The target is an HPr domain-containing protein from Paenibacillus, and the sequence shown may be just one domain of it.

Target sequence: MLKKEQIIHFNQGLHLRPSNMIAYEARKFESDIRLSCNGKVADCKSALSLLQLGAQNGSTIGITVKGEDEAEAMNAILRILT

Starting binder sequence: MTLARKVLREVKSEFEGNEDIQAILEKAERKVDEAEAAGKPDKEINKILLDALDDVFVLLAQIDVGDDEFDYLERLTTELLENQ

Predicted structure:
Amino acid sequence: MLKKEQIIHFNQGLHLRPSNMIAYEARKFESDIRLSCNGKVADCKSALSLLQLGAQNGSTIGITVKGEDEAEAMNAILRILT
Amino acid sequence: MTLARKVLREVKSEFEGNEDIQAILEKAERKVDEAEAAGKPDKEINKILLDALDDVFVLLAQIDVGDDEFDYLERLTTELLENQ
């Protein structure tokens, strides 16, 4: 299990387009990928779950990844969030 | 017409030429029909459509849709979430 924090820089926050981008990428991996923000936790493989986080530009996002491909999954998610 | 039915019809029309999206929406429509016949509350019916939209969004990542289309879909999705 890997855990990291990342500040996001989406001008309009995690609106549908970036949420969908993240979800599409996350679905390539077998690992369980969770994002946390504002006291909420989202399944990273669901654009709807990500949209509901309400994460705004400049927010700190908690990232938790657990699985056999967790290192690759974490790197992929970090690339999108930056 | 319920919000779920409105959203279903609008999304089906928006992606009329996409057979994979239409198949997702047709399956969701059958689930909505069953839920309405069973007297399920609107919140449960809206959930069926939200789950189907999540699958539609995955397919949209594979095609080039414009920002206006994403804004439109976000509005519809937000209406469903607020009435869940």
């Amino acid at each position: 299990m890997l855990k990291k924090e990342q500040i996001i820089h989406f001008n309009q926050g995690l609106h549908l387009r970036p949420s969908n981008m993240i979800a599409y990428e996350a679905r390539k991996f077998e690992s369980d990928i969770r994002l946390s923000c504002n006291g909420k936790v989202a399944d990273c493989k669901s654009a709807l779950s990500l949209l509901q986080l309400g994460a705004q530009n400049g927010s700190t996002i908690g990232i938790t990844v657990k699985g056999e491909d967790e290192a690759e999954a974490m790197n992929a998610i970090l690339r999108i969030l930056t | 017409m319920t919000l779920a039915r409105k959203v279903l019809r609008e999304v089906k029309s928006e992606f009329e030429g996409n057979e994979d999206i239409q198949a997702i929406l047709e399956k969701a429509e059958r689930k909505v029909d069953e839920a309405e016949a069973a007297g399920k509350p609107d919140k449960e019916i809206n959930k069926i459509l939200l789950d189907a939209l999540d699958d539609v969004f995955v397919l949209l990542a594979q095609i080039d849709v414009g920002d206006d289309e994403f804004d439109y879909l976000e509005r519809l999705t937000t209406e469903l979430l607020e009435n869940q």

All structures and effects on binding described here are computed predictions, not measurements.

The first candidate carries F70N and T78Q, both in the binder's fourth helix. Phe70 lies against the target's Leu16, Arg17 and Asn20, while Thr78 has no steady contact. If you make these substitutions, predicted binding goes up. Asn70 touches only Arg17, and Gln78 grazes the target's Leu51. Binder Thr77 leaves the target's Leu48, but the third helix gains contacts: Asp55 forms a salt bridge with Arg27, Val58 meets Tyr24 and Ala61 meets Asn20. A smaller, polar residue beside Arg17 may let the helices settle more comfortably, though neither substitution can be credited alone. This candidate becomes the reference, the design on which further changes are made and against which they are judged.

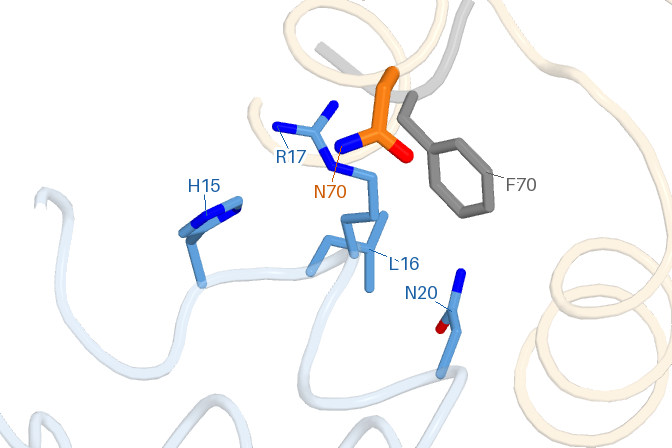
F70N beside the target's His15, Leu16, Arg17 and Asn20, with the old side chain gray, the new one orange and target residues blue. Here and below, any dashes link polar atoms that lie close in one sampled model; the text goes by what most predictions agree on, which may be fewer bonds.

The next candidate combines D54E and L81F. Asp54, in the third helix, hydrogen-bonds to the target's Ser46 and to the backbone of Ala47 and Leu48; Leu81, in the fourth, rests against the target's Gln52. As for this pair, the binder ends up binding worse in the model. Glu54 keeps the hydrogen bonds and reaches Arg27, Phe81 adds contact with Leu48, and binder Asp64 pairs with Arg17. However, the contacts just gained by Asp55, Val58 and Ala61 disappear. The bulky ring may shift how the binder sits, but the two effects are not separated here. The reference stands.

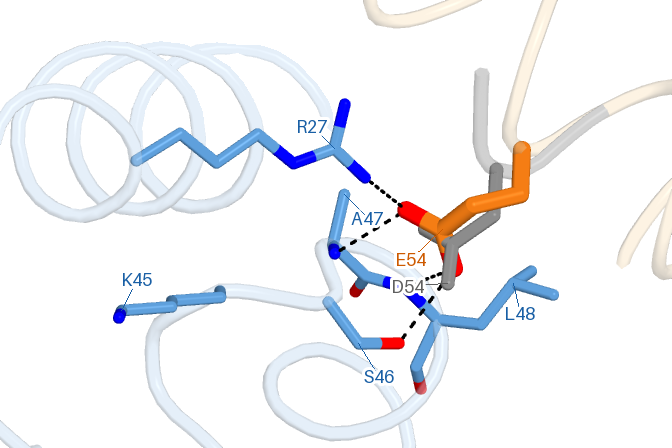
D54E with the target's Arg27, Lys45, Ser46, Ala47 and Leu48.

D55Q, F57L and A61S all alter the third helix. Asp55 pairs with the target's Arg27, Phe57 lies among Leu16, Asn20, Ala47 and Leu48, and Ala61 meets Asn20 and Tyr24. The expectation is that these substitutions greatly weaken binding, and they are dropped. The binder can no longer be placed reliably, so its new contacts are unknown. Losing a charge, shrinking a central hydrophobic side chain and putting a hydroxyl against Tyr24 could each contribute.

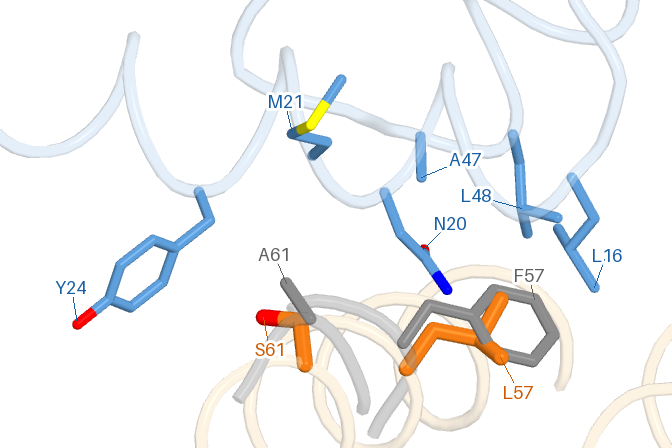
F57L and A61S with the target's Leu16, Asn20, Met21, Tyr24, Ala47 and Leu48.

Another candidate brings together D55E, V58Y and A61S. In the reference, Asp55 and Val58 both engage the target's Arg27, and Val58 and Ala61 both touch Tyr24. With these substitutions introduced, predicted affinity falls sharply, and the reference is kept. No dependable binding geometry emerges. Glutamate preserves the charge at 55, so suspicion falls more naturally on the much larger Tyr58 or the polar Ser61, though none is tested alone.

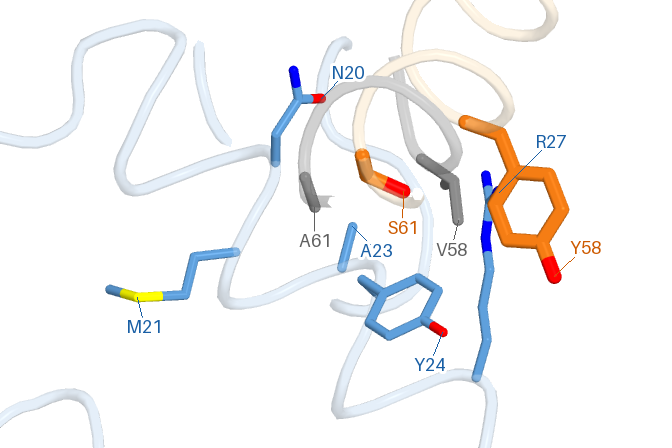
A61S and V58Y near the target's Asn20, Met21, Ala23, Tyr24 and Arg27.

V58Q and Q78S change one residue on each of the binder's contact helices. Val58 sits against the target's Tyr24 and Arg27, whereas Gln78 only brushes Leu51. If you make both, computed binding goes down steeply, so neither is retained. The model cannot settle on an arrangement for the complex. Since Gln78 touches so little, the likelier cause is a polar amide at 58, where valine offers a nonpolar surface to the tyrosine ring and the arginine's hydrocarbon stem.

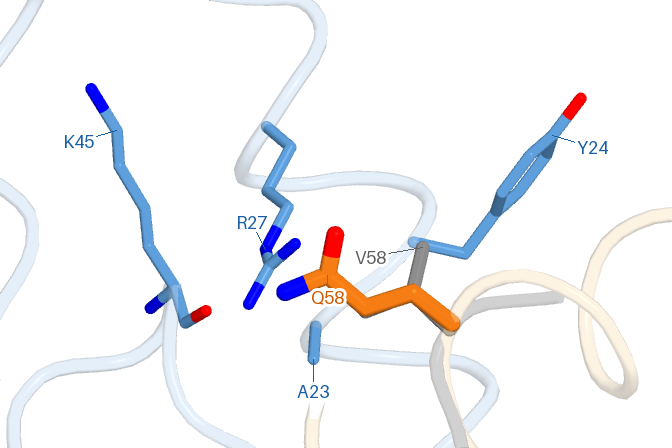
V58Q, overlaid on the reference pose, with the target's Ala23, Tyr24, Arg27 and Lys45.

F57M, V58A and N70T come next. Phe57 occupies the patch around the target's Leu16 and Leu48, Val58 contacts Tyr24 and Arg27, and Asn70 touches Arg17. As for this combination, the binder ends up with far worse predicted binding, and the reference is unchanged. Its position on the target is uncertain. A flexible methionine and a small alanine plausibly remove too much shaped hydrophobic surface from adjacent positions; the part played by Thr70 is unknown.

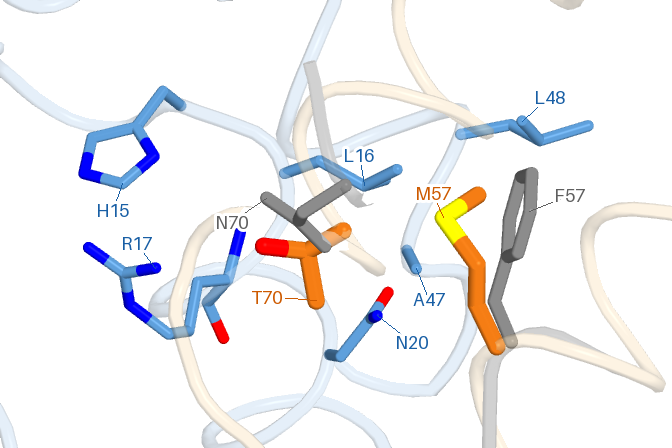
F57M and N70T, overlaid on the reference pose, with the target's His15, Leu16, Arg17, Asn20, Ala47 and Leu48.

D54E is now tried alone. Asp54 holds the target's Ser46 and the backbone of Ala47 and Leu48, at the start of a helix, where exposed amide groups welcome a carboxylate. The prediction is that D54E strengthens binding. Glu54 keeps those hydrogen bonds and, being one methylene longer, also forms a salt bridge with Arg27. Binder Leu73 meets the target's Leu16, while Asp55 loses Arg27, Val58 loses Tyr24 and Ala61 loses Asn20. One carboxylate serving both sites seems worth that trade. The same losses accompanied D54E with L81F, which points to Phe81 as the liability in that pair. This candidate becomes the reference.

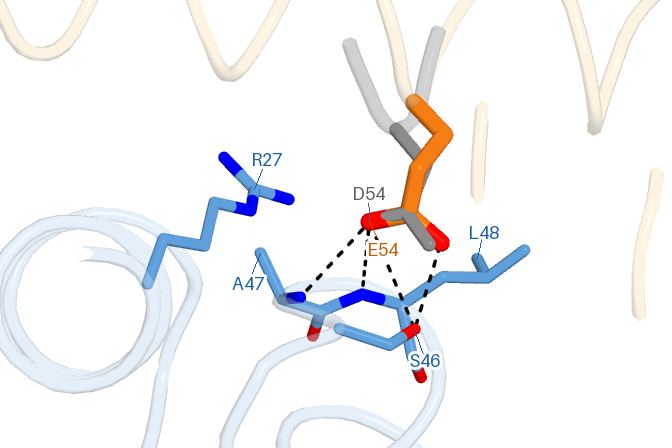
D54E with the target's Arg27, Ser46, Ala47 and Leu48.

E74H is a single substitution in the fourth helix. Glu74 contacts the target's His15, Leu16 and Leu51 and hydrogen-bonds to the backbone of Leu16. With E74H introduced, modelled affinity drops heavily, and the glutamate stays. His74 keeps the hydrogen bond and its contacts with His15 and Leu16, losing only Leu51, which hardly explains so large an effect. A negative charge probably suits the backbone amide and nearby His15 better than a largely neutral ring does.

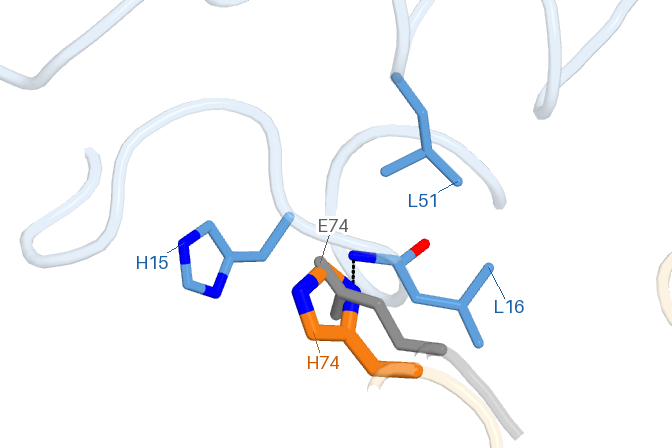
E74H with the target's His15, Leu16 and Leu51.

The following candidate joins L53F and V58L to E74H. Leu53, in the third helix, has no steady target contact; Val58 touches the target's Arg27, and Glu74 holds the Leu16 backbone. If you make all three substitutions, predicted binding goes far down, and the candidate is set aside. No trustworthy pose is found. His74 is already damaging alone, so the result says little about the other two.

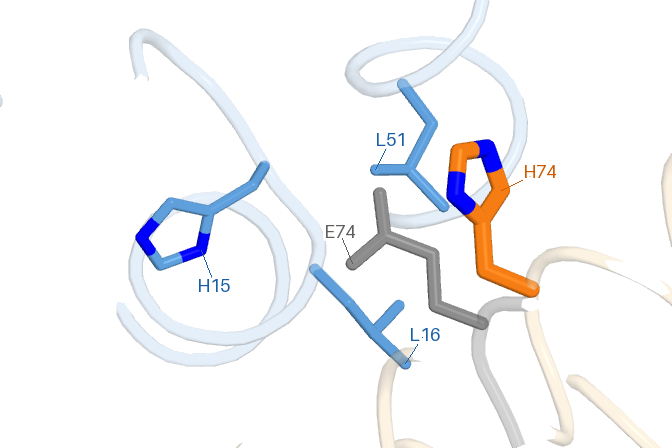
E74H shown against the target's His15, Leu16 and Leu51.

E54D and E74H alter two acidic residues together. Glu54 spans the target's Arg27 and the segment from Ser46 to Leu48, and Glu74 lies beside His15 and Leu16. As for this pair, the binder is predicted to end up binding much worse, and the reference holds. Asp54 keeps its hydrogen bonds but gives up Arg27, which returns to binder Asp55. His74 loses both His15 and the backbone hydrogen bond. Val58 and Ala61 regain their earlier contacts, which apparently cannot make up for two weakened polar anchors.

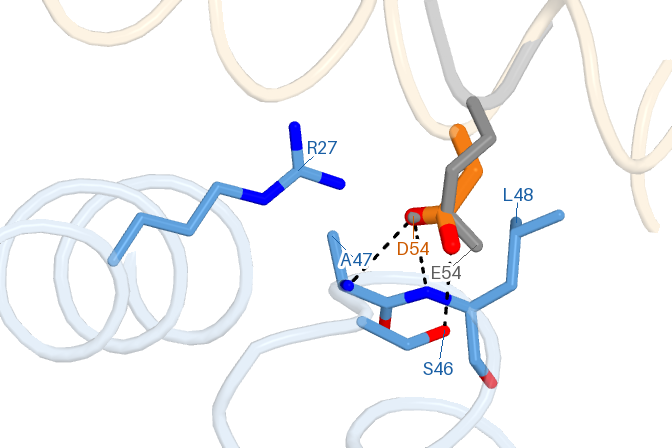
E54D with the target's Arg27, Ser46, Ala47 and Leu48.

E54K and F57Y lie a turn apart on the third helix. Glu54 pairs with the target's Arg27, while Phe57 contacts Leu16 and Ala47 and hydrogen-bonds through its backbone to Asn20. These substitutions are expected to weaken binding severely, and both are discarded. The model gives no convincing placement. Lysine would bring a positive charge toward Arg27 and could not accept hydrogen bonds from the backbone amides, and tyrosine would push a hydroxyl into a mostly nonpolar patch. Either could be enough.

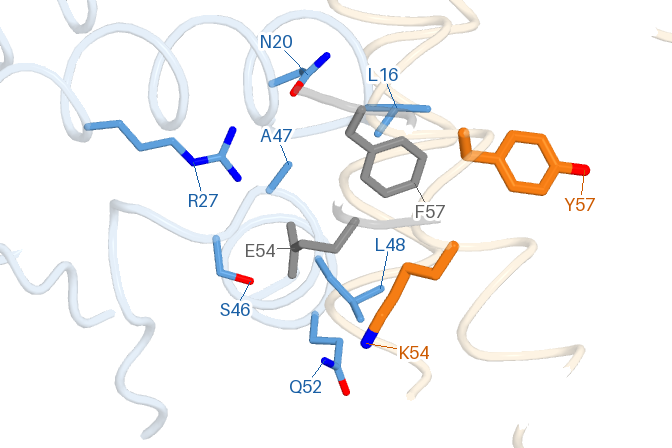
F57Y and E54K, overlaid on the reference pose, with the target's Leu16, Asn20, Arg27, Ser46, Ala47, Leu48 and Gln52.

E54D is next paired with A61V. Glu54 carries the salt bridge to the target's Arg27, and Ala61 sits against Tyr24. With these introduced, computed affinity falls a long way, leaving the reference in place. Asp54 loses the bridge. Val61 touches Asn20 and Met21 as well as Tyr24, but Phe57 now merely touches Asn20 without its backbone hydrogen bond. The branched valine may wedge the helices apart, so additional contact need not mean a better fit.

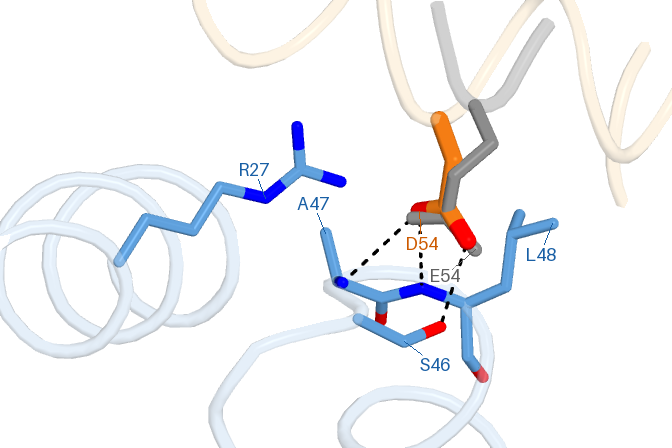
E54D beside the target's Arg27 and the segment from Ser46 to Leu48.

Another candidate combines E54D, E74H and T77A. The two glutamates hold their respective sites on the target, and Thr77, in the fourth helix, skims Leu48 and Leu51. If you make these substitutions, modelled binding goes down markedly, and none is kept. Ala77 settles against Leu48, Val58 reaches Ala23 and Tyr24, and Asp55 takes Arg27 from position 54. His74, however, scarcely reaches the target, and the backbone hydrogen bonds involving 74 and 57 vanish. E54D and E74H fare badly without Ala77 too, so it need not be at fault.

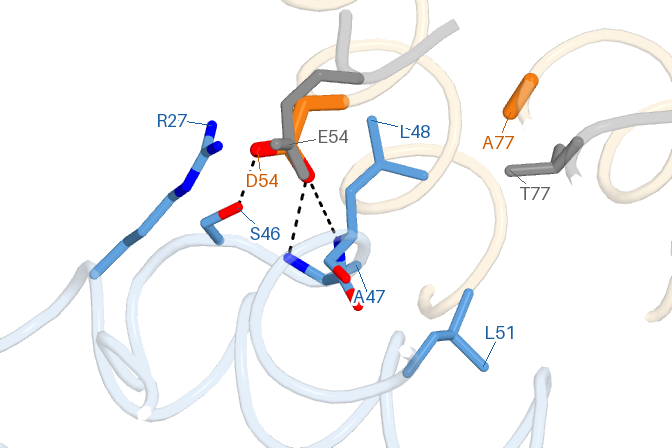
E54D and T77A with the target's Arg27, Ser46, Ala47, Leu48 and Leu51.

E54D and V58L change two residues that both contact the target's Arg27, Glu54 by charge and Val58 by packing. As for these, the binder ends up much weaker in the prediction, and the reference remains. Leu58 still touches Arg27, but Asp54 does not, and this time Asp55 does not take over. Binder Leu73 also leaves Leu16. Leaving the arginine without an acidic partner may account for part of the loss.

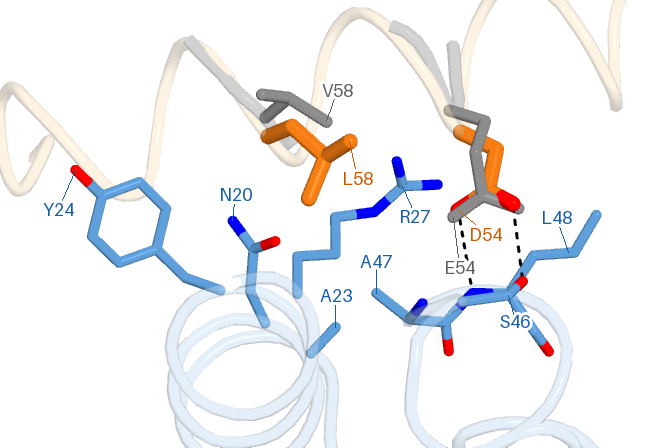
E54D and V58L near the target's Tyr24, Arg27, Ser46, Ala47 and Leu48.

V58L also appears with G66S and T77A. Val58 touches the target's Arg27; Gly66, in the loop between the third and fourth helices, brushes Arg17; and Thr77 skims Leu48 and Leu51. The expectation is that this combination strengthens binding. Leu58 stays against Arg27, Ser66 and Ala77 make only glancing contacts, and Leu73 leaves Leu16, so the contacts do not explain the gain. Leucine and alanine favor helices more than valine and threonine do, and serine may steady the loop, but no single substitution can be credited. Leu58 is at least compatible with this background, which retains both glutamates. The candidate becomes the reference.

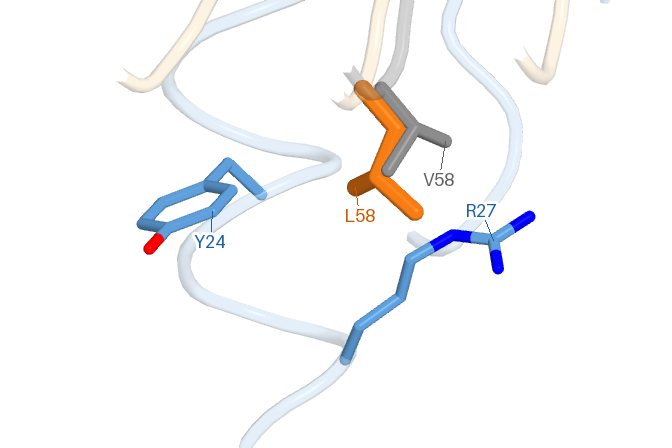
V58L with the target's Tyr24 and Arg27.

L8A, A37R and L53F fall in the binder's first, second and third helices, and none of the original residues steadily touches the target. With these introduced, predicted affinity falls greatly, and the candidate is not adopted. The new residues make no steady contact either. The cause is presumably indirect: shrinking one leucine and enlarging another could disturb the core that holds the binding helices in place.

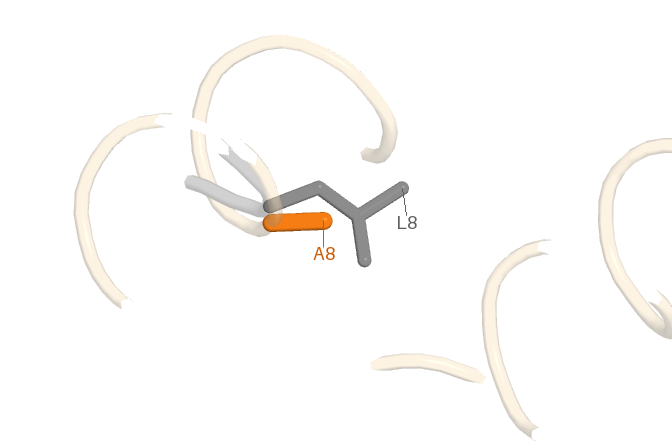
L8A in the binder, with no target residue close enough to be drawn.

The best design is therefore the reference carrying D54E, V58L, G66S, N at position 70 (F70N), T77A and T78Q. It is predicted to bind far better than the starting design, with a confidently modelled interface.

Final binder sequence: MTLARKVLREVKSEFEGNEDIQAILEKAERKVDEAEAAGKPDKEINKILLDALEDVFLLLAQIDVSDDENDYLERLAQELLENQ

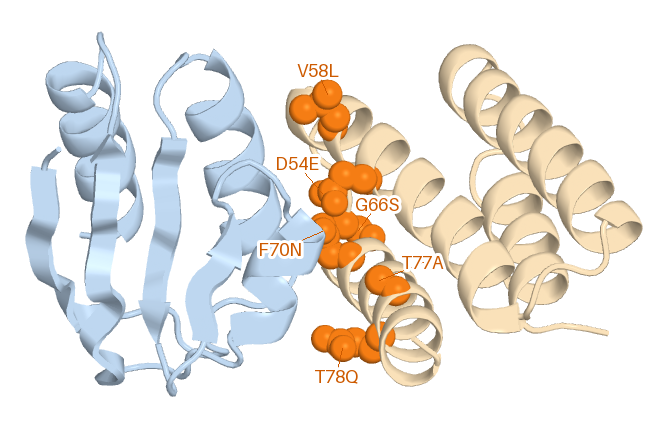
The whole final complex, with the target pale blue, the binder pale orange and the side chains that differ from the start as orange spheres.

For this target, the predictions favor a hydrophobic center held between two glutamates. Binder Glu54 hydrogen-bonds to the target's Ser46 and the adjoining backbone. It outperforms aspartate, possibly by reaching Arg27, although that salt bridge is not seen in the model of the final complex. Binder Glu74 holds the backbone of the target's Leu16, beside His15. Between them, Phe57 covers Leu16 and Leu48, with Leu50 also against Leu48 and Leu81 against Gln52.

The models also favor an aliphatic residue at binder position 58 against the target's Arg27, and a small Ala61, alongside Gln62, against Tyr24. The target's Arg17 suits polar and acidic company, supplied by Asp64, Asp67, Asn70 and the backbone of Val65.

The clearest things to avoid are histidine at 74 and a return to aspartate at 54. On the weaker evidence of combined substitutions, the predictions also disfavor a positive charge at 54, replacing Phe57, a polar, aromatic or very small residue at 58, serine or valine at 61, phenylalanine at 81, and changes in bulk within the helices that support the interface.